The target is a glyoxalase from Bacteroidota, possibly a single domain of the protein. Its site combines strands, loops and helical positions, and offers both aromatic and charged side chains to the binder, a 122-residue nanobody.

Target sequence: MIKGLFETHIEVSNMEEAIAFYSNILNLELAHIDHPRRIAFLWLTPAKKAMLGLWEKPSPIQKRHFAFQCDLEFIRDSAVSWLEKNDLKPYNFLNNGSAEPMVFAWMPAIAIYFDDPDGNSLEFISMLEGQGLPELGVINYVDWLKITETIQKPT

Starting nanobody: QVQLQESGGGSVQPGGSLTLSCAASGYTSSIALMGWFRQAPGKENEGVAAIEVIFDAPTYADSVKGRFTISRDNAKDTVYLRMNSLKPEDTAIYYCASSDFLRGFPRDDLYWGQGTQVTVSS

In silico complex, binder last:
């Protein structure tokens, strides 16, 4: 049966610039370039378990959204400063000028957003432990910890 | 193709209350989130409150938490922002927004109303 999502494609306006972004900035491994069709394929995990395709199309491209699975510690401690050091603009669920990562309580997961050069919406996401609490909506991580510590006494 | 129409803005004294309404029309079945943004003079646009359409789950910016309440009337495709304990710093143009994207307000996929002025004068 289905074991996961192996591959998806997004549109980019310039394949070479997109390779530089996704490979050099996001540190994804370039796997293959199909020059006649103008598609670059990148590995998403070190075990070659998933793949992103960058398909060159004339502007304006059809913008898409997708999320990269990351470690919780990276998103919690490093992702915002890492994005800013790379001249990227992190934003959260409210897009309110704060870049603080936020928790989708229903999943539950912590996430932060940014855009690629063509305006495709990207995301760093990590699942959190515990039961989803959809009635809480989207909250900051500190409040998530306070609420879940109260409900679930940690050991 | 969603159209949003705000109403309920006005002038109030500090400590006063207002309720904003936002009626959605058009292709409303695609809406995943509705929310309110505001722009104060000389400041960037900021998200104030949002409500997820399926669970009616609200999210609030820290600056309004406990004072503002977002709610939705599913039968009318209408979202309300009840603003209590208003402060001069709440003075802004308030915009209704909708997103088809369940997990936020991406910059390119939003529908916006024309805005309604809220003034809190001391």
């Amino acid at each position: 049966m289905i074991k996961g999502l192996f591959e998806t494609h997004i549109e980019v306006s310039n394949m070479e610039e997109a390779i530089a972004f996704y490979s050099n900035i996001l540190n994804l491994e370039l796997a293959h370039i199909d020059h006649p069709r103008r598609i670059a394929f990148l590995w998403l995990t070190p075990a070659k378990k998933a793949m992103l395709g960058l398909w060159e199309k004339p502007s304006p491209i059809q913008k898409r959204h997708f999320a990269f699975q990351c470690d919780l510690e990276f998103i919690r401690d490093s992702a915002v400063s890492w994005l800013e050091k790379n001249d990227l603009k992190p934003y959260n669920f409210l897009n309110n000028g704060s870049a603080e990562p936020m928790v989708f309580a229903w999943m539950p997961a912590i996430a932060i957003y940014f855009d690629d050069p063509d305006g495709n919406s990207l995301e760093f996401i990590s699942m959190l432990e515990g039961q989803g609490l959809p009635e809480l909506g989207v909250i900051n991580y500190v409040d998530w910890l306070k609420i879940t510590e109260t409900i679930q006494k940690p050991t | 193709q969603v159209q949003l129409q705000e109403s309920g803005g006005g002038s109030v004294q500090p400590g006063g209350s207002l309720t904003l309404s936002c009626a959605a029309s058009g292709y409303t079945s695609s809406i995943a989130l509705m929310g309110w943004f505001r722009q104060a003079p000389g400041k960037e646009n900021e998200g104030v409150a949002a409500i997820e359409v399926i669970f009616d789950a609200p999210t609030y910016a820290d600056s309004v938490k406990g004072r503002f309440t977002i709610s939705r009337d599913n039968a009318k495709d209408t979202v309300y922002l009840r603003m209590n304990s208003l402060k001069p710093e709440d003075t802004a143009i308030y915009y209704c927004a909708s997103s088809d994207f369940l997990r936020g307000f991406p910059r390119d996929d939003l529908y916006w109303g024309q805005g309604t002025q809220v003034t809190v004068s001391s």

Every structure and verdict on binding here comes from computation, not from experiment. Numbering runs sequentially along each chain, without an antibody scheme.

Initially, the binder's CDR2 rests on target Phe93, Leu94, Pro134 and Val138, while CDR3 forms salt bridges with target Lys63, Asp115 and Glu123. Each variant replaces binder residues in the current lead, the best design so far.

## Variant 1: position 105

Changing phenylalanine 105 to tyrosine in CDR3 is inferior by the score. The original ring only grazes target Phe93, yet adding a hydroxyl leaves no reliable binding pose. That light contact does not explain the loss.

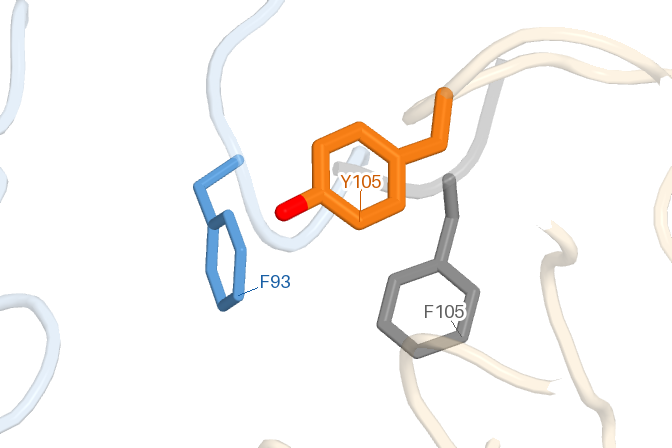
Phenylalanine 105 to tyrosine, overlaid on the earlier pose near target Phe93, with the old side chain gray, the new orange and the target blue. The close-ups each come from a single predicted structure, whose polar contacts are dashed; the text goes by what most predictions agree on, which may be fewer bonds.

## Variant 2: positions 57 and 107

Alanine 57 to arginine in CDR2, with arginine 107 to leucine in CDR3, is far superior by the score. Where alanine hardly reached the target, Arg57 lies against target Pro134, Glu135 and Gly137 and hydrogen-bonds to the Pro134 backbone. Position 107 trades its salt bridge with target Asp115 for packing against target Asn95.

The framework also engages: Phe37 and Gly47 meet target Asn95, and Asp62 hydrogen-bonds to target Asn140, although binder Phe55 leaves target Pro134. The broader interface may explain the gain, but neither replacement can be credited alone. Both enter the current lead.

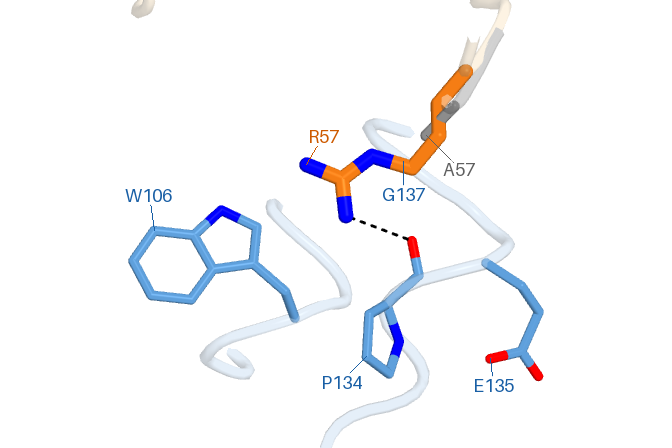
Alanine 57 to arginine, with target Trp106, Pro134, Glu135 and Gly137.

## Variant 3: position 106

By the score, proline 106 to lysine in CDR3 is far inferior. Proline sits lightly against target Tyr91 and Asn95, and with lysine this nanobody cannot be placed confidently. The contacts offer no clear reason.

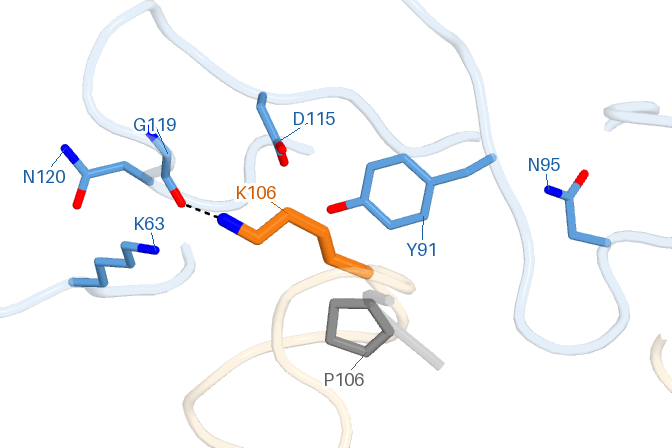
Proline 106 to lysine, with target Lys63, Tyr91, Asn95 and Asp115.

## Variant 4: positions 101 and 104

Pairing phenylalanine 101 to leucine with glycine 104 to isoleucine, both in CDR3, proves far inferior. Phe101 lies against target His65 and Tyr113, while Gly104 skims target Phe93. No dependable pose remains, perhaps because aromatic packing is lost or isoleucine crowds the loop.

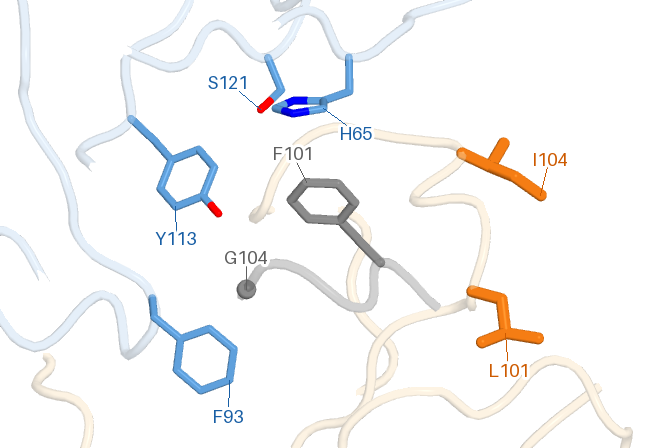
Phenylalanine 101 to leucine and glycine 104 to isoleucine, overlaid on the earlier pose near target His65, Phe93 and Tyr113.

## Variant 5: positions 103 and 105

Arginine 103 to tyrosine plus phenylalanine 105 to leucine, both in CDR3, scores as far inferior. Arg103 contacts target Phe104, hydrogen-bonds to target Tyr113 and forms a salt bridge with target Glu123. The Phe105 backbone bonds to target Phe93 and Asn95. Tyrosine cannot supply arginine's charge, but with the new pose uncertain, either replacement could be responsible.

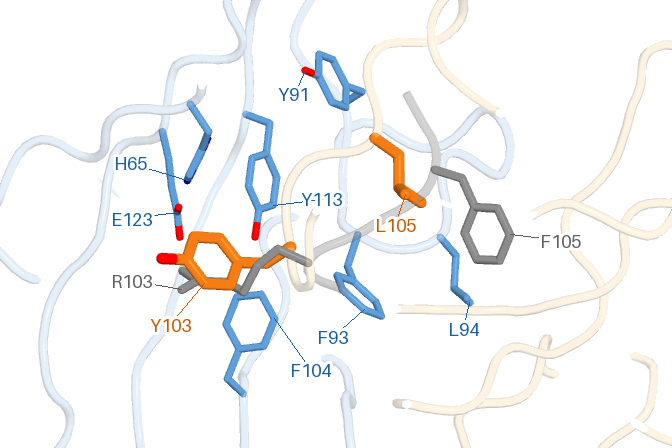
Arginine 103 to tyrosine and phenylalanine 105 to leucine, with target Phe93, Phe104, Tyr113 and Glu123.

## Variant 6: positions 102 and 105

With leucine 102 to arginine and phenylalanine 105 to isoleucine in CDR3, the design is far inferior. Leu102 only brushes target Phe93. Branched isoleucine might disturb the backbone hydrogen bonds at 105, though no trustworthy pose emerges to show this.

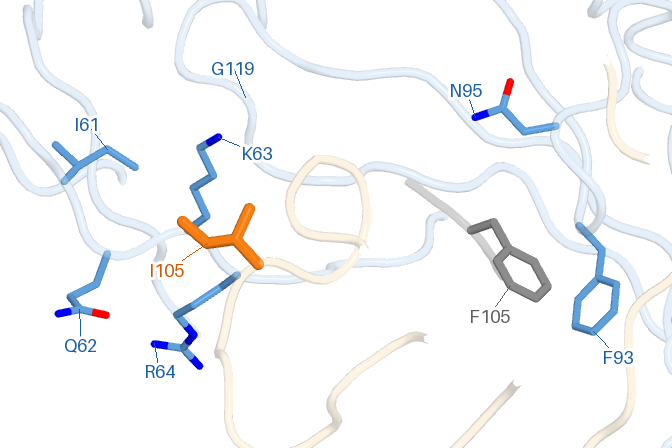
Phenylalanine 105 to isoleucine, overlaid on the earlier pose near target Lys63, Phe93 and Asn95.

## Variant 7: position 103

Arginine 103 to phenylalanine, made alone, is inferior by the score. The ring rests on target His65 and Tyr113, and the backbone bond to Tyr113 survives. However, the salt bridge to target Glu123 and packing against target Phe104 disappear, and binder Phe101 loses target Tyr113. Aromatic bulk seems a poor substitute for a long, positive side chain.

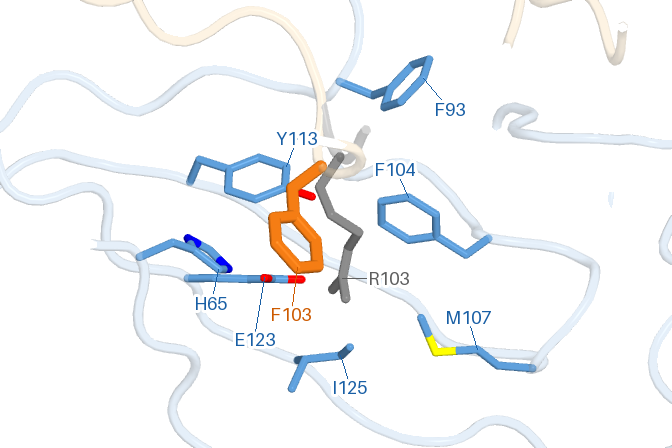
Arginine 103 to phenylalanine, with target His65, Phe104, Tyr113 and Glu123.

## Variant 8: positions 33 and 103

Leucine 33 to isoleucine in CDR1, alongside arginine 103 to methionine, gives a far inferior score. The model finds no convincing pose. Methionine is long but cannot pair with the charge of target Glu123, and isoleucine may alter the fit that Leu33 has against target Phe93.

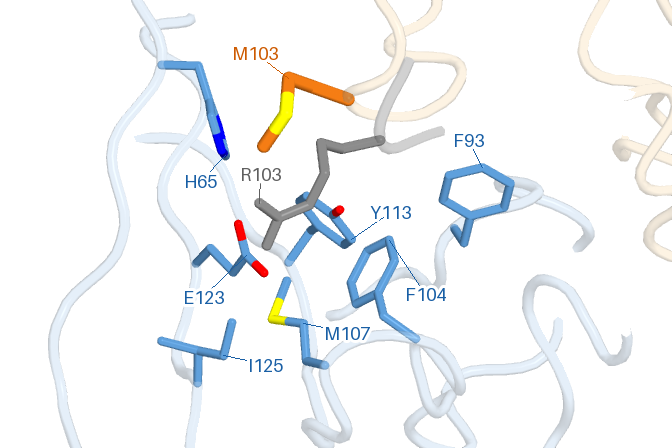
Arginine 103 to methionine, with target Phe104, Tyr113 and Glu123.

## Variant 9: positions 59, 104 and 108

Threonine 59 to glutamate in CDR2 joins glycine 104 to alanine and aspartate 108 to glutamate in CDR3, and the result is far inferior. Thr59 nestles against target Phe93, Leu94 and Val138, bonding to the Val138 backbone, while Asp108 pairs with target Lys63. A charge at 59 probably suits that hydrophobic patch poorly, but the pose is unresolved and the effects cannot be separated.

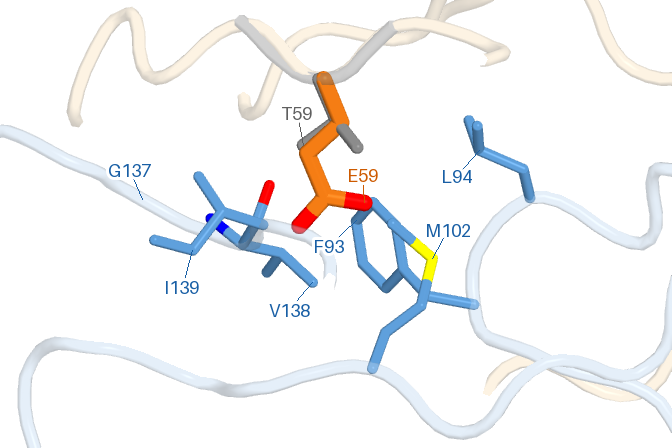
Threonine 59 to glutamate, overlaid on the earlier pose near target Phe93, Leu94 and Val138.

## Variant 10: position 102

Leucine 102 to proline is superior by the score and joins the current lead. Either residue scarcely meets target Phe93, while neighboring binder Arg103 shifts its packing from target Tyr113 to Met107. Proline restricts the backbone, so the benefit may come from shaping CDR3.

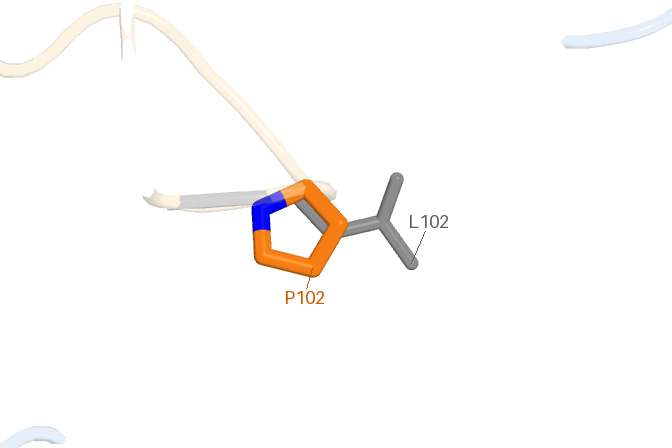
Leucine 102 to proline, with no target residue near enough to draw.

## Variant 11: position 58

Proline 58 to serine in CDR2 leaves the score essentially unchanged. Proline grazes target Leu136 and Val138, and serine only Val138, suggesting a peripheral position. The current lead keeps proline.

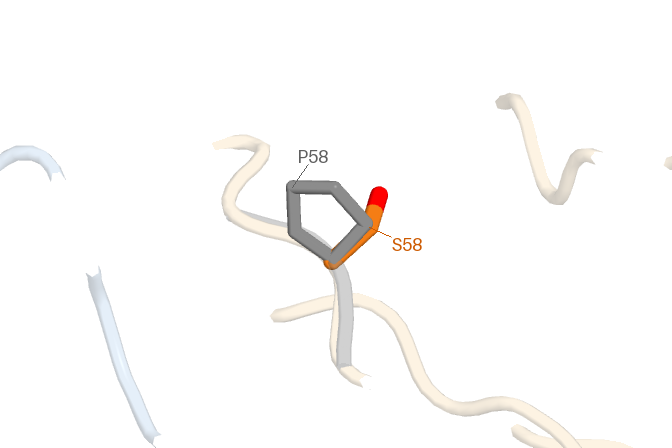
Proline 58 to serine, with no target residue near enough to draw.

## Variant 12: positions 59, 103 and 107

Together, threonine 59 to serine, arginine 103 to serine and leucine 107 to glycine are far inferior. All shorten side chains that touch the target, at Phe93, Glu123 and Asn95 respectively. Removing so much contact plausibly explains why no credible pose is found.

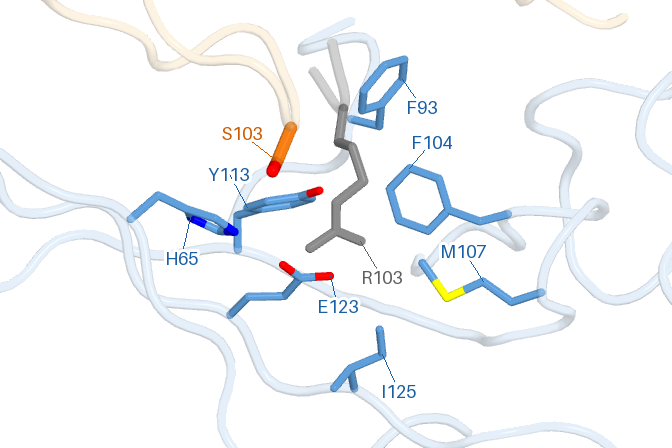
Arginine 103 to serine, with target Phe104, Met107, Tyr113 and Glu123.

## Variant 13: positions 50 and 103

Alanine 50 to valine in CDR2, combined with arginine 103 to leucine, is far inferior by the score. Valine fits more closely against target Phe93 and Leu94, and leucine contacts target Phe104 and Tyr113. Yet the bridge to target Glu123 is lost, as are backbone bonds from binder Gly47 to target Asn95 and binder Phe105 to target Phe93. The added packing apparently cannot compensate.

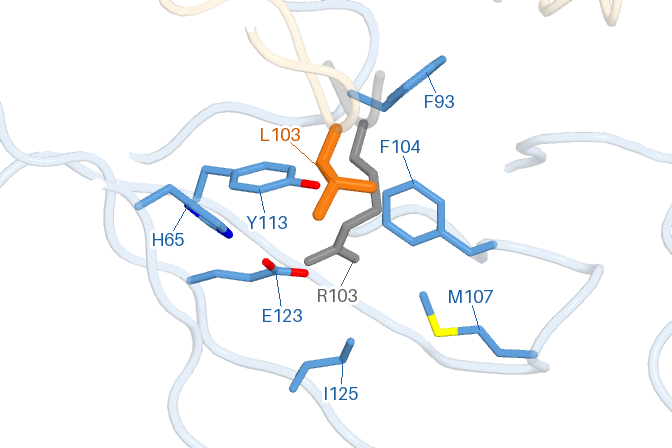
Arginine 103 to leucine, with target Phe104, Tyr113 and Glu123.

## Variant 14: positions 59, 101 and 108

Threonine 59 to serine, phenylalanine 101 to isoleucine and aspartate 108 to asparagine yield a far inferior design. Ser59 holds target Val138 but loses Phe93 and Leu94, and Ile101 holds target His65 but loses Tyr113. Asn108 removes a like-charge encounter with target Asp115, while binder Arg57 loses packing. The thinner hydrophobic contact may outweigh any electrostatic relief.

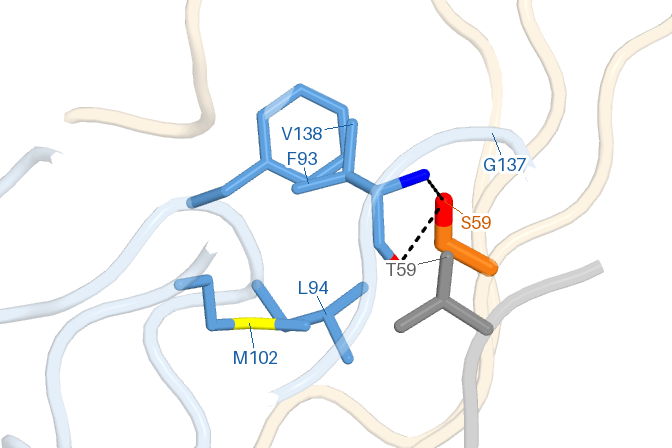
Threonine 59 to serine, with target Phe93, Leu94 and Val138.

## Variant 15: positions 58, 100 and 106

Proline 58 to serine, aspartate 100 to glutamate in CDR3 and proline 106 to lysine are jointly superior by the score, and all enter the current lead. Pro106 rested on target Tyr91. Lys106 keeps that contact, reaches target Ser121, bonds to the target Gly119 backbone and forms a salt bridge with target Asp115, despite the nearby positive charge of target Lys63.

Ser58 remains peripheral, and position 100 makes no steady contact before or after. Lysine has the visible gains, but alone it was far inferior in variant 3, so its value seems to depend on binder Pro102, Glu100 or Ser58.

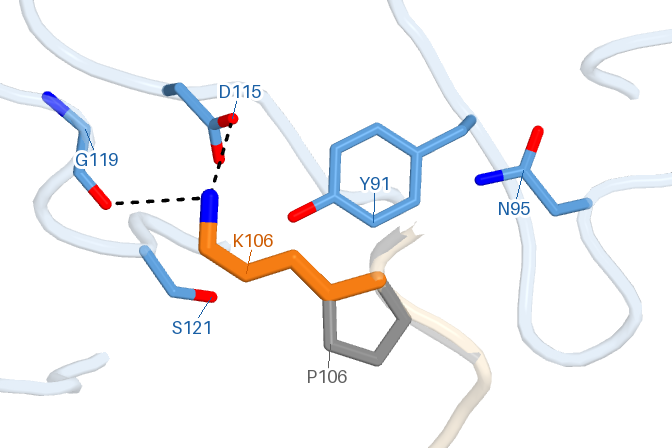
Proline 106 to lysine, with target Tyr91, Asp115, Gly119 and Ser121.

## Variant 16: positions 50, 59 and 104

Combining alanine 50 to valine, threonine 59 to methionine and glycine 104 to phenylalanine is far inferior. All three positions border target Phe93, and enlarging them together may overcrowd it. The nanobody's placement becomes uncertain.

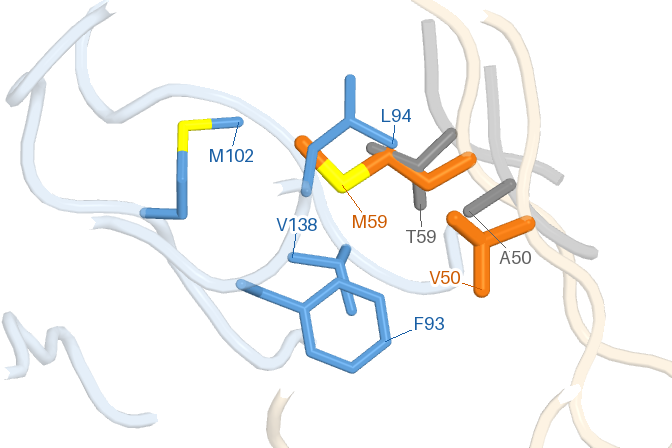
Threonine 59 to methionine and alanine 50 to valine, with target Phe93, Leu94, Met102 and Val138.

## Variant 17: positions 57, 58 and 103

Arginine 57 to glycine, serine 58 to lysine and arginine 103 to phenylalanine score as inferior. Gly57 gives up the bond to target Pro134 and nearby packing, Lys58 merely skims the surface, and Phe103 contacts target Phe104 and Tyr113 without bridging to Glu123. Losing either arginine could contribute.

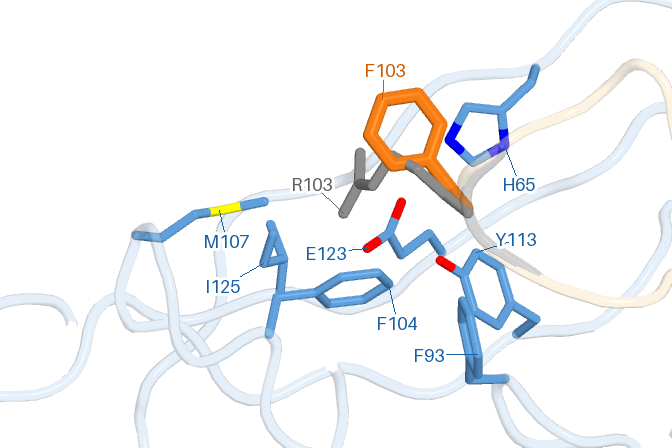
Arginine 103 to phenylalanine, with target Phe104, Tyr113 and Glu123.

## What this target wants

The best design is variant 15, far superior to the start by the score. It carries Arg57, Ser58, Glu100, Pro102, Lys106 and Leu107, and its interface is confidently predicted.

Final nanobody: QVQLQESGGGSVQPGGSLTLSCAASGYTSSIALMGWFRQAPGKENEGVAAIEVIFDRSTYADSVKGRFTISRDNAKDTVYLRMNSLKPEDTAIYYCASSEFPRGFKLDDLYWGQGTQVTVSS

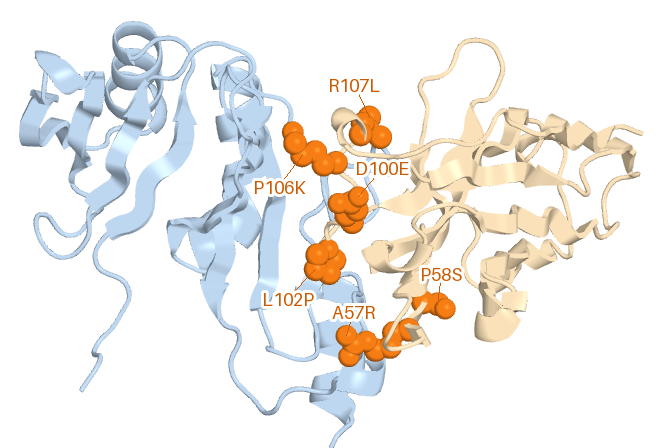
The final complex, with the target pale blue, the binder pale orange and side chains that differ from the start as orange spheres.

The predictions favor long, positive side chains at binder position 103, facing target Glu123, and at 57, along target Pro134 to Gly137, although Arg57 was never tested alone. Lysine at 106 suits target Asp115 in the final background, which includes proline at 102.

Around target Phe93, Leu94 and Asn95, they favor a close fit from binder Leu33, Thr59, Phe105 and Leu107, with backbone hydrogen bonds from Gly47 and Phe105. An aromatic ring at 101 covers target His65 and Tyr113, while binder Lys65 and Asp108 pair with target Asp143 and Lys63.

The predictions argue against removing the charge at 103 or adding a hydroxyl at 105. Less certainly, because these changes came in combinations, they also disfavor resizing Thr59, losing the ring at 101, and adding bulk at 50 or 104.